# Tuning a nanobody against a Nudix hydrolase domain

A surface that mixes acidic and aromatic side chains poses a double problem: carboxylates are costly to bury without polar partners, while rings favor close, dry packing. The site on this Nudix hydrolase domain-containing protein has both. All structures and effects of sequence changes described here are computed, not measured.

Target: MVKRFALGWVLSSVPQDDDPQAWIMVRNSQRGWELPGGWVEDGERPEEAALRELFEETGLLGRATHVHSDFFENGDLVRIVVGDEPSPIGWESSDHAIVEVGWCLEIPELQDWEESEIQRAIDHDWSVSEPLSSSS

Starting nanobody: QVQLVESGGGLVQAGGSLRLSCAASGINFDSYVMAWYRQDPGKQRALVARIRVGGSTDYDDSVKGRFTISRDNAKNTVHLQMNSLKPEDTAVYYCNARFIYVDLEYWGQGTQVTVSS

A model of the two together, with the target as the first chain:
């Protein structure tokens, strides 16, 4: 059985001046800066896993808008929009594996991830991904 | 099924060399940080050397300049070249694979390295 994971590409719905959209990253104590997310549990959809993990790791509540299946080997990337305003001040996670949460405008110094992984997400054209229904 | 199989351990005289190999099946190295750990009797495993997907490495201070970690992503192998061996290097050495995206880690069975004086 191939276990799958889902990571979140998390953006703000709050309009910012005119510059690049900020996205959320978390600093894992073992892996360094990465995208929030985790394993997809039995009976869970990828977007549900990404939203659950986002809340656990960052405290943020969001709405998933798109899923790109297999963006990673055995993993999905989920586009999530939160209502929070981006800020340069990071915060602590209640998840002990996460030592810092923050909004990024540029790729931070990475440990295990390569910059090309993040850059691919920055450059991703979400119009080719599966849209999710608005809340019903 | 994931397997990490170490080889290349054994008995060697102080000042000698050994090359440890770890062959992986069931994973793709492109998404794993690979490492060698050692375990002394009664102690927890300690990092010896680590090599990331992009090729950057970390070494424990006690082995810098003597040990070299390398990986061949096409063959799914990682190696530890151990030169100028000392009796203090005697331990069981374990191959480790750590997934970069989520919590997932695999260990080999270990290979004994014994350095006689």
């Amino acid at each position: 059985m191939v276990k799958r994971f889902a990571l979140g590409w998390v953006l703000s719905s709050v309009p910012q001046d005119d510059d690049p959209q900020a996205w959320i990253m978390v600093r894992n104590s073992q892996r360094g800066w990465e995208l929030p997310g985790g394993w997809v549990e039995d009976g869970e959809r990828p977007e549900e896993a990404a939203l659950r993990e986002l809340f656990e790791e960052t405290g943020l509540l969001g709405r998933a808008t798109h899923v790109h299946s297999d963006f990673f080997e055995n993993g999905d990337l989920v586009r999530i929009v939160v209502g929070d305003e981006p800020s340069p001040i990071g915060w602590e996670s209640s998840d002990h594996a996460i030592v810092e949460v923050g909004w990024c405008l540029e790729i931070p110094e990475l440990q295990d991830w390569e910059e090309s992984e993040i850059q691919r997400a920055i450059d991703h054209d979400w119009s080719v991904s599966e849209p999710l229904s608005s809340s019903s | 099924q994931v397997q990490l199989v170490e080889s290349g351990g054994g008995l060697v005289q102080a000042g000698g060399s050994l090359r440890l190999s770890c062959a992986a099946s069931g994973i793709n190295f492109d998404s794993y940080v690979m490492a060698w750990y050692r375990q002394d009797p009664g102690k927890q495993r300690a990092l010896v050397a680590r090599i990331r997907v992009g090729g950057s490495t970390d070494y424990d201070d006690s082995v810098k300049g003597r040990f070299t970690i390398s990986r061949d992503n096409a063959k799914n192998t990682v190696h530890l070249q151990m030169n100028s061996l000392k009796p203090e290097d005697t331990a069981v050495y374990y191959c480790n694979a750590r997934f970069i995206y989520v919590d997932l880690e695999y260990w080999g069975q270990g290979t004994q390295v014994t350095v006689s004086s």

Numbering runs sequentially along each chain, not by an antibody scheme. The nanobody's CDR3 loop meets target Phe5, Leu7, Trp39 and Phe72, along with an acidic stretch from Asp112 to Glu117 that CDR1 and CDR2 also reach. Each mutant is built on and compared with the reference, the best design so far. All swaps are in the binder.

## Ile100Lys

Ile100 in CDR3 rests against target Asp112 and makes a backbone hydrogen bond to Trp113. When Ile100Lys is modeled, the complex is stabilized, and this mutant becomes the reference. Lysine keeps those contacts and adds a salt bridge to target Glu117, which probably explains the gain.

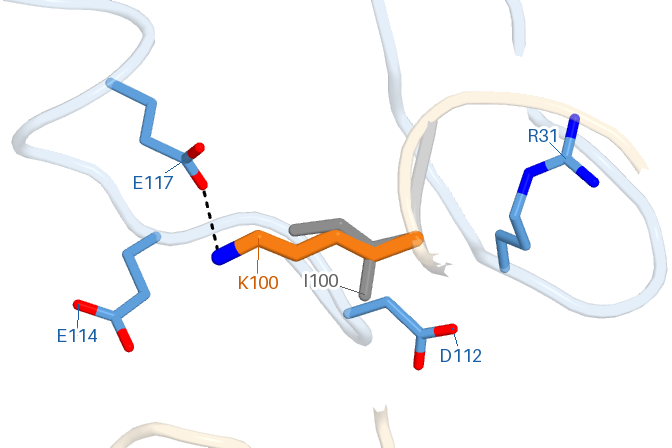
Ile100Lys, with the old side chain gray, the new one orange, and target Arg31, Asp112, Glu114 and Glu117 blue. Only one of the repeated predictions is pictured each time, with dashes for its possible hydrogen bonds; the text goes by what most predictions agree on, which may be fewer bonds.

## Ser31Asp

Ser31 in CDR1 hydrogen-bonds to target Glu73. The predicted outcome of Ser31Asp is essentially unchanged engagement, so the reference stays. Aspartate puts a like charge near Glu73, and binder Lys100 loses its packing against target Asp112. Water may screen the repulsion.

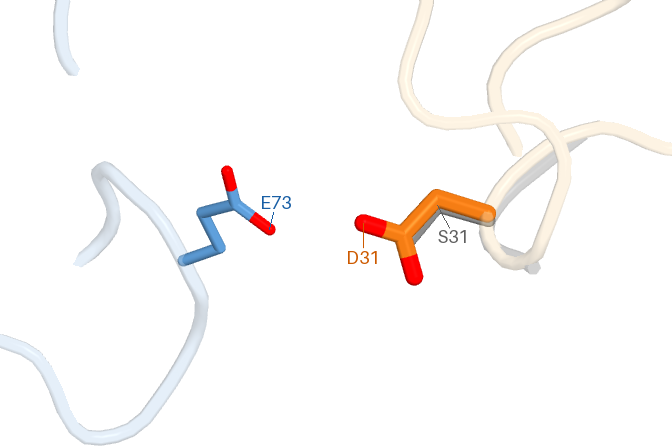
Ser31Asp beside target Glu73.

## Ser31Thr and Lys100Arg

Binder Ser31 bonds to target Glu73, while Lys100 meets target Asp112, Trp113 and Glu117. It seems from the model that this mutant binds about as strongly as the reference, which is retained. Threonine only grazes Glu73. Arginine keeps the salt bridge and packs more broadly, and binder Arg98 gains contact with target Arg31. Either positive side chain appears to serve at position 100.

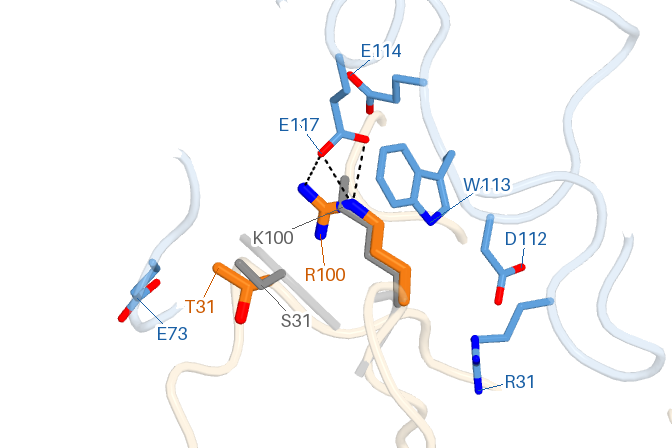
Ser31Thr and Lys100Arg with target Glu73, Asp112, Trp113 and Glu117.

## Arg52Leu

Arg52 in CDR2 lies against target Gln111, hydrogen-bonds to its backbone and forms a salt bridge with Asp112. In summary, Arg52Leu is predicted to be neutral and is not kept. Leucine merely brushes this loop, and binder Lys100 stops packing against Asp112, so these contacts look dispensable here.

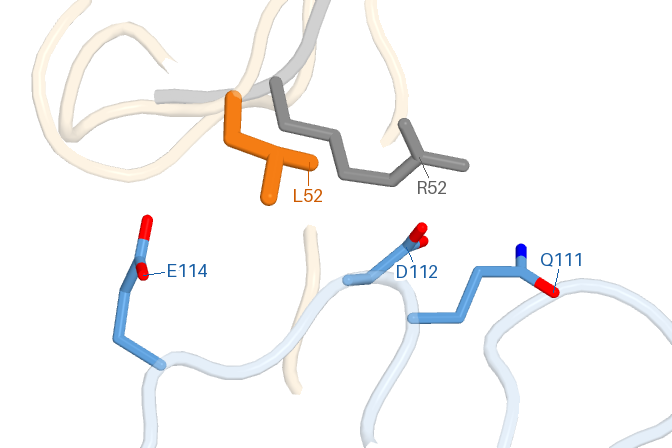
Arg52Leu with target Gln111, Asp112 and Glu114.

## Val33Asp and Val102Pro

Val33 in CDR1 touches target Asp112, and Val102 in CDR3 sits against target Phe5, Gly38 and Trp39. With both swaps present, the binder's hold is expected to loosen sharply, so neither is kept. The mutant cannot be placed reliably. Aspartate may repel Asp112, or proline may distort CDR3; the effects cannot be separated.

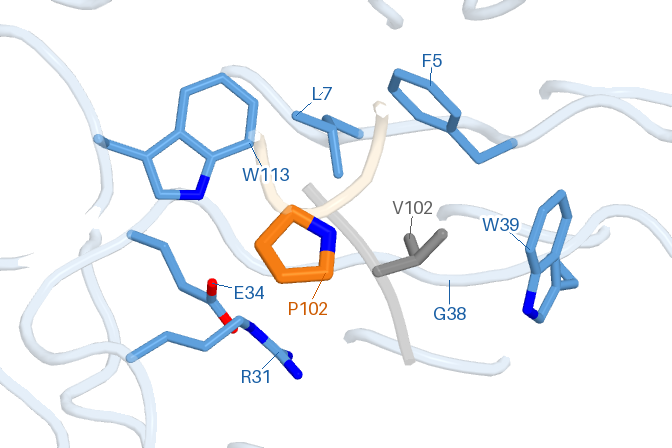
Val102Pro among target residues including Phe5, Gly38 and Trp39.

## Arg52Gly

This swap removes the side chain that engages target Gln111 and Asp112. With Arg52Gly, the nanobody is predicted to rank alongside the reference, which stands. Glycine makes no lasting target contact, again suggesting that arginine contributes little in this background.

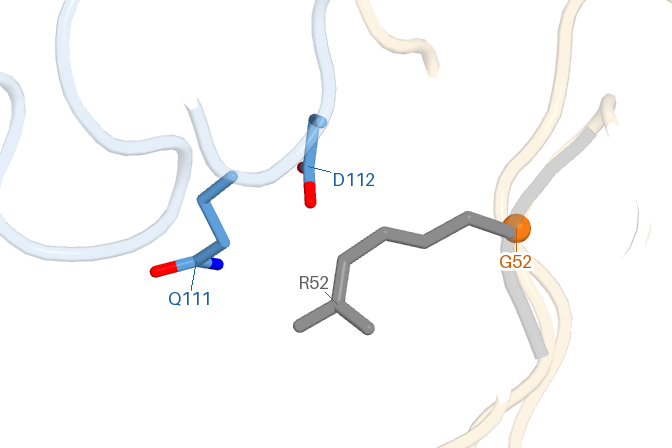
Arg52Gly with target Gln111 and Asp112.

## Arg52Gln

A neutral amide replaces the arginine that meets target Gln111 and Asp112. When Arg52Gln is modeled, the complex is essentially unaffected, and arginine stays. Glutamine preserves only the bond to the Gln111 backbone. Perhaps the lost salt bridge scarcely repays the cost of shedding water.

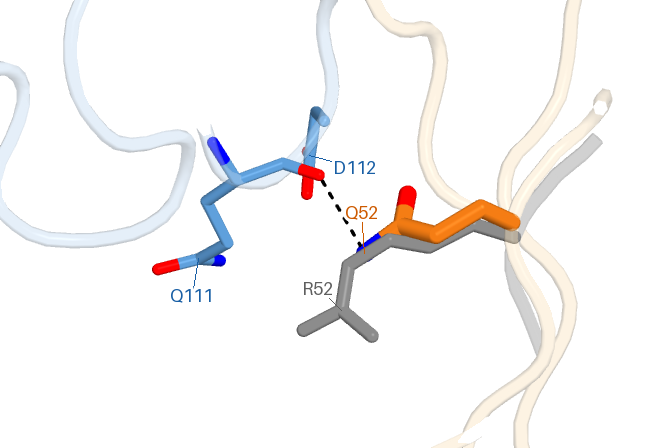
Arg52Gln with target Gln111 and Asp112.

## Val102Glu

Binder Val102 nestles against target Phe5, Gly38 and Trp39. The computed outcome of Val102Glu is a large loss of engagement, and the swap is dropped. Glutamate still touches Trp39 and gains a backbone hydrogen bond to target Arg31, but approaches target Glu53. CDR2 contacts rearrange, while binder Asn28 and Tyr101 lose packing against target Glu73 and Glu117, respectively. Burying a carboxylate near another is the likely cost.

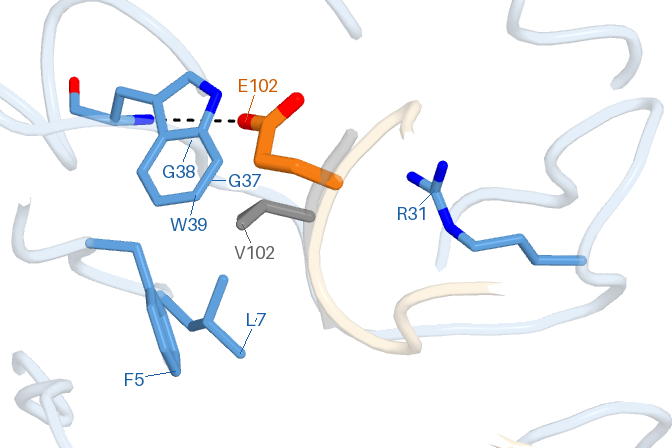
Val102Glu with target Phe5, Arg31, Gly38 and Trp39.

## Tyr101Pro and Asp103Ser

In CDR3, Tyr101 fits among target Phe5, Leu7, Phe72 and Trp113 and hydrogen-bonds to Glu117. Binder Asp103 makes a backbone hydrogen bond to target Trp39. The modeled mutant seems to bind far less strongly than the reference and is discarded. No dependable arrangement emerges. Losing the well-packed ring is a plausible cause, though neither swap is tested alone.

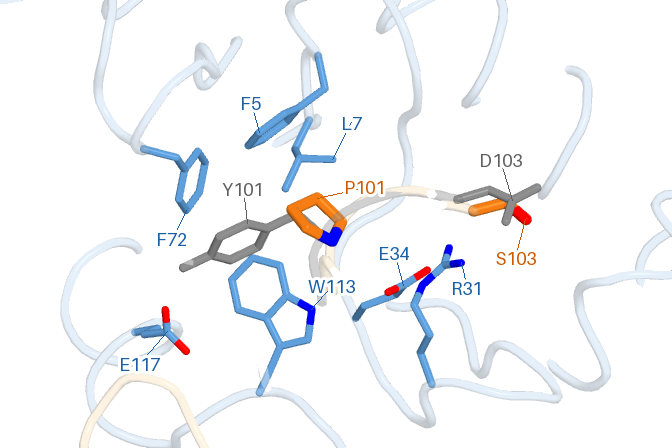
Tyr101Pro and Asp103Ser with target Phe5, Leu7, Arg31, Phe72, Trp113 and Glu117.

## Asn28Tyr

Asn28 in CDR1 touches and hydrogen-bonds to target Glu73. The prediction for Asn28Tyr, in short, is a neutral change, and asparagine stays. Tyrosine keeps the packing without the hydrogen bond, suggesting that this bond matters little.

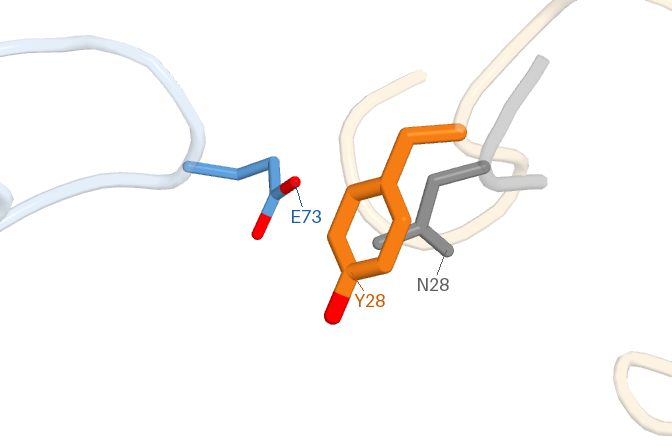
Asn28Tyr beside target Glu73.

## Lys100Phe

Binder Lys100 contacts target Asp112 and Trp113 and pairs with Glu117. Provided phenylalanine takes its place, the hold is predicted to loosen greatly, so lysine remains. The model finds no trustworthy placement. Charge loss may be only part of the reason, since uncharged isoleucine also docks here; a bulky, rigid ring may fit poorly among the carboxylates.

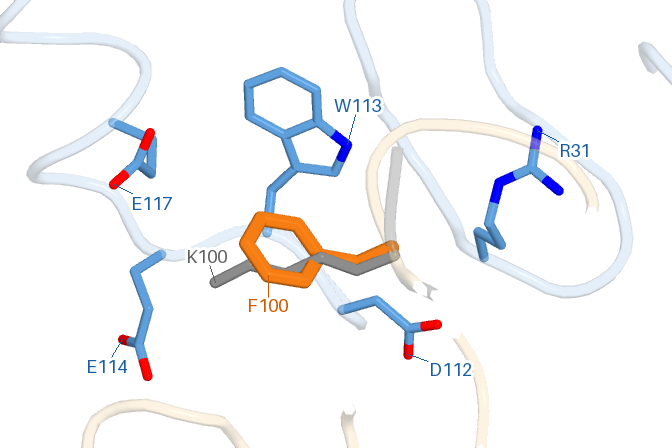
Lys100Phe with target Asp112, Trp113, Glu114 and Glu117.

## Ser56Ile and Val102Thr

Ser56 in CDR2 has no persistent target contact, while Val102 meets target Phe5, Gly38 and Trp39. With both swaps, the nanobody likely ranks above the reference in predicted binding, and both are carried forward. Ile56 also lacks steady contact, and Thr102 retains only Trp39. Binder Arg50 now touches target Gln111, and binder Arg52 packs against target Asp112 and bonds to the Trp113 backbone, while binder Lys100 leaves Asp112. Closer seating of CDR2 may explain the gain, but neither swap alone can be credited.

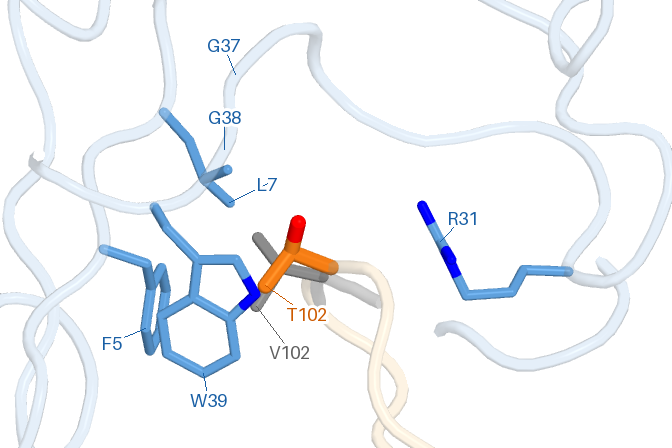
Val102Thr with target Phe5, Gly38 and Trp39.

## Arg52Lys and Leu104Phe

Binder Arg52 now touches target Asp112 and bonds to the Gln111 and Trp113 backbones; Leu104 in CDR3 leans on target Trp39. When these swaps are modeled, the complex is destabilized, and neither is kept. Lysine holds Gln111 and touches target Glu114 but loses Asp112 and Trp113. Phenylalanine keeps Trp39 and adds target Met1. Lysine's single amine may not span the loop as arginine does, although the larger ring could also be responsible.

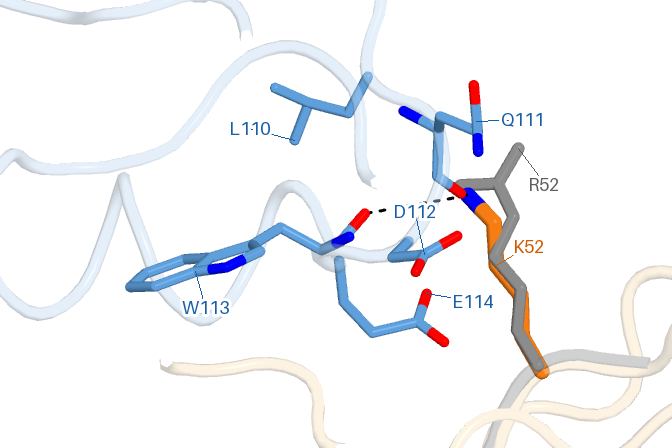
Arg52Lys with target Leu110 through Glu114.

## Thr102Pro and Asp103Tyr

Binder Thr102 touches target Trp39, while Asp103 makes a backbone hydrogen bond to it and a salt bridge to target Arg31. The predicted outcome for engagement is a large loss, leaving the reference unchanged. No reliable complex is available to inspect. Tyrosine cannot form the salt bridge, and proline constrains the backbone. Both mutants containing Pro102 fare badly, but each carries another swap.

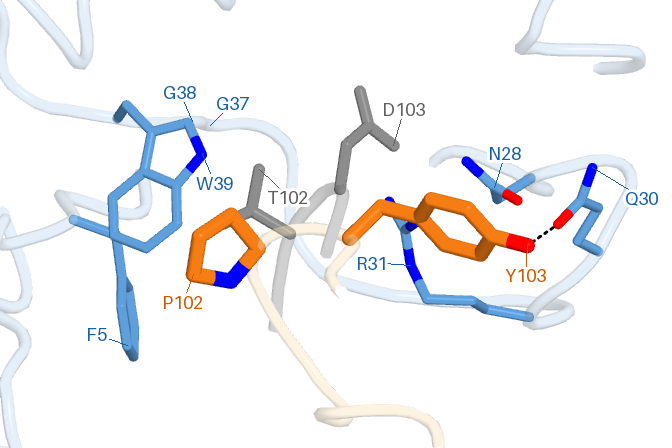
Thr102Pro and Asp103Tyr with target Phe5, Arg31, Gly38 and Trp39.

## Asp58Asn

Asp58 in CDR2 makes no sustained contact with the target. It seems from the prediction that the Asp58Asn mutant binds more strongly than the reference, which it replaces. Asparagine makes none either, yet salt bridges appear from binder Arg50 to target Asp112, and from binder Arg52 to target Glu114 and Glu115. Removing a negative charge from CDR2 may free these arginines to pair with the target.

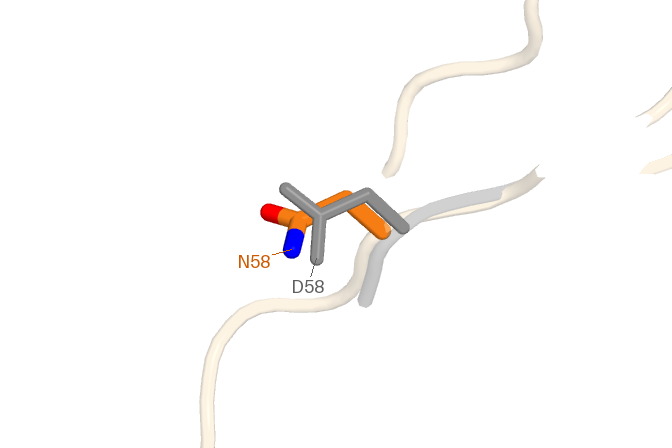
Asp58Asn, with no target residue near enough to draw.

## Arg50Tyr and Arg52Pro

In CDR2, Arg50 touches target Gln111 and pairs with Asp112, while Arg52 engages target Leu110 through Glu115. In summary, the pair is a predicted setback and is dropped. Tyrosine keeps only Gln111, and proline skims the loop. Binder Arg98 loses its bond to the target Gln30 backbone, and binder Lys100 shifts its packing from target Trp113 to Asp112. The lost salt bridges and hydrogen bonds probably matter, though each swap's share is unknown.

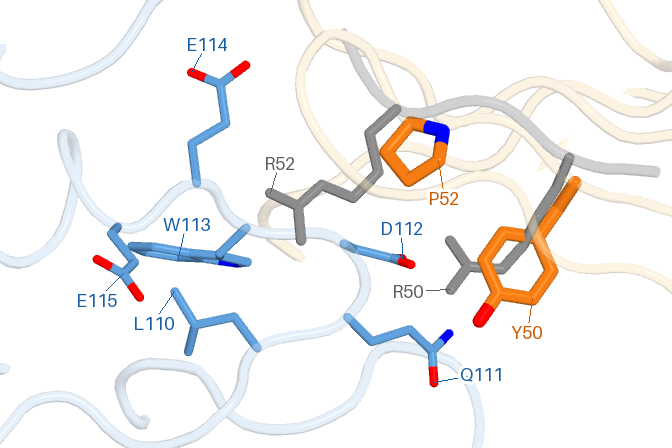
Arg50Tyr and Arg52Pro with target Leu110 through Glu115.

## Ser31Leu and Thr102Val

Binder Ser31 now only grazes target Glu73, and Thr102 rests on target Trp39. Provided both swaps are present, the hold is expected to loosen, so neither is adopted. Leucine packs against Glu73, and valine regains target Phe5 and Gly38. However, binder Arg52 loses target Leu110 and Asp112, and binder Phe99 loses Trp39. This fits threonine helping to seat the wider interface, but leucine could also be at fault.

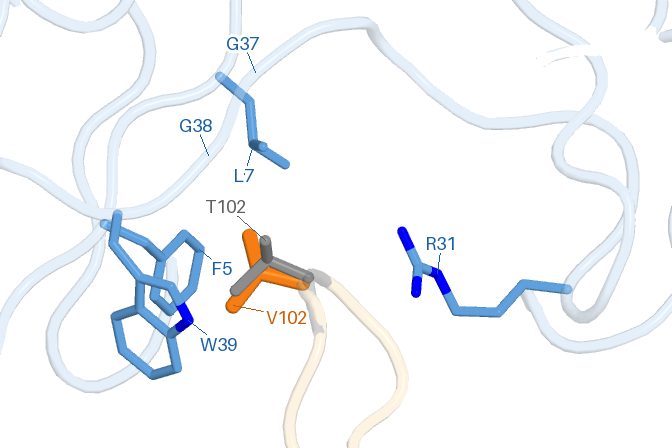
Thr102Val with target Phe5, Gly38 and Trp39.

## The resulting design

The best design carries Ser56Ile, Asp58Asn, Ile100Lys and Val102Thr. It has a confidently modeled interface and is predicted to bind far better than the start.

Final sequence: QVQLVESGGGLVQAGGSLRLSCAASGINFDSYVMAWYRQDPGKQRALVARIRVGGITNYDDSVKGRFTISRDNAKNTVHLQMNSLKPEDTAVYYCNARFKYTDLEYWGQGTQVTVSS

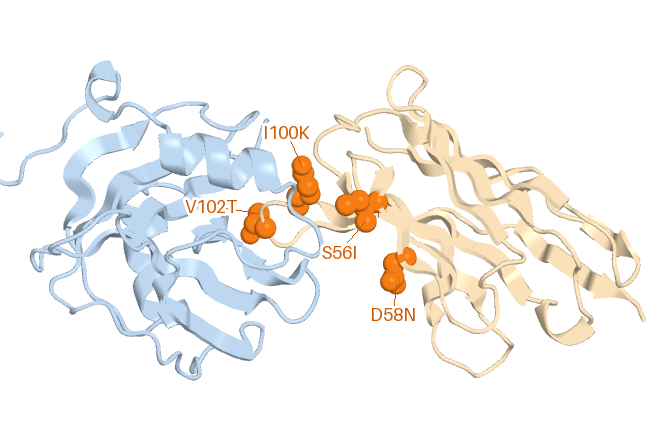
The final complex, with the target pale blue, the binder pale orange and the changed side chains as orange spheres.

## What this target wants

The predictions favor a CDR3 that answers both chemistries. Binder Phe99, Tyr101 and Leu104 cover the target's aromatic surface, lysine or arginine at 100 pairs with target Glu117, and binder Asp103 pairs with target Arg31. Position 102 suits a small, uncharged side chain, with threonine favored in the company of Ile56.

In CDR2, the predictions favor arginines at 50 and 52 facing the acidic stretch, backed by neutral asparagine at 58. Arg52 is replaceable early on, so its value may depend on the surrounding sequence. CDR1 hydrogen bonds to target Glu73 appear less important.

The predictions argue against phenylalanine at 100 and glutamate at 102. Less certainly, because each comes with a second swap, they also disfavor aspartate at 33 and proline at 52, 101 or 102.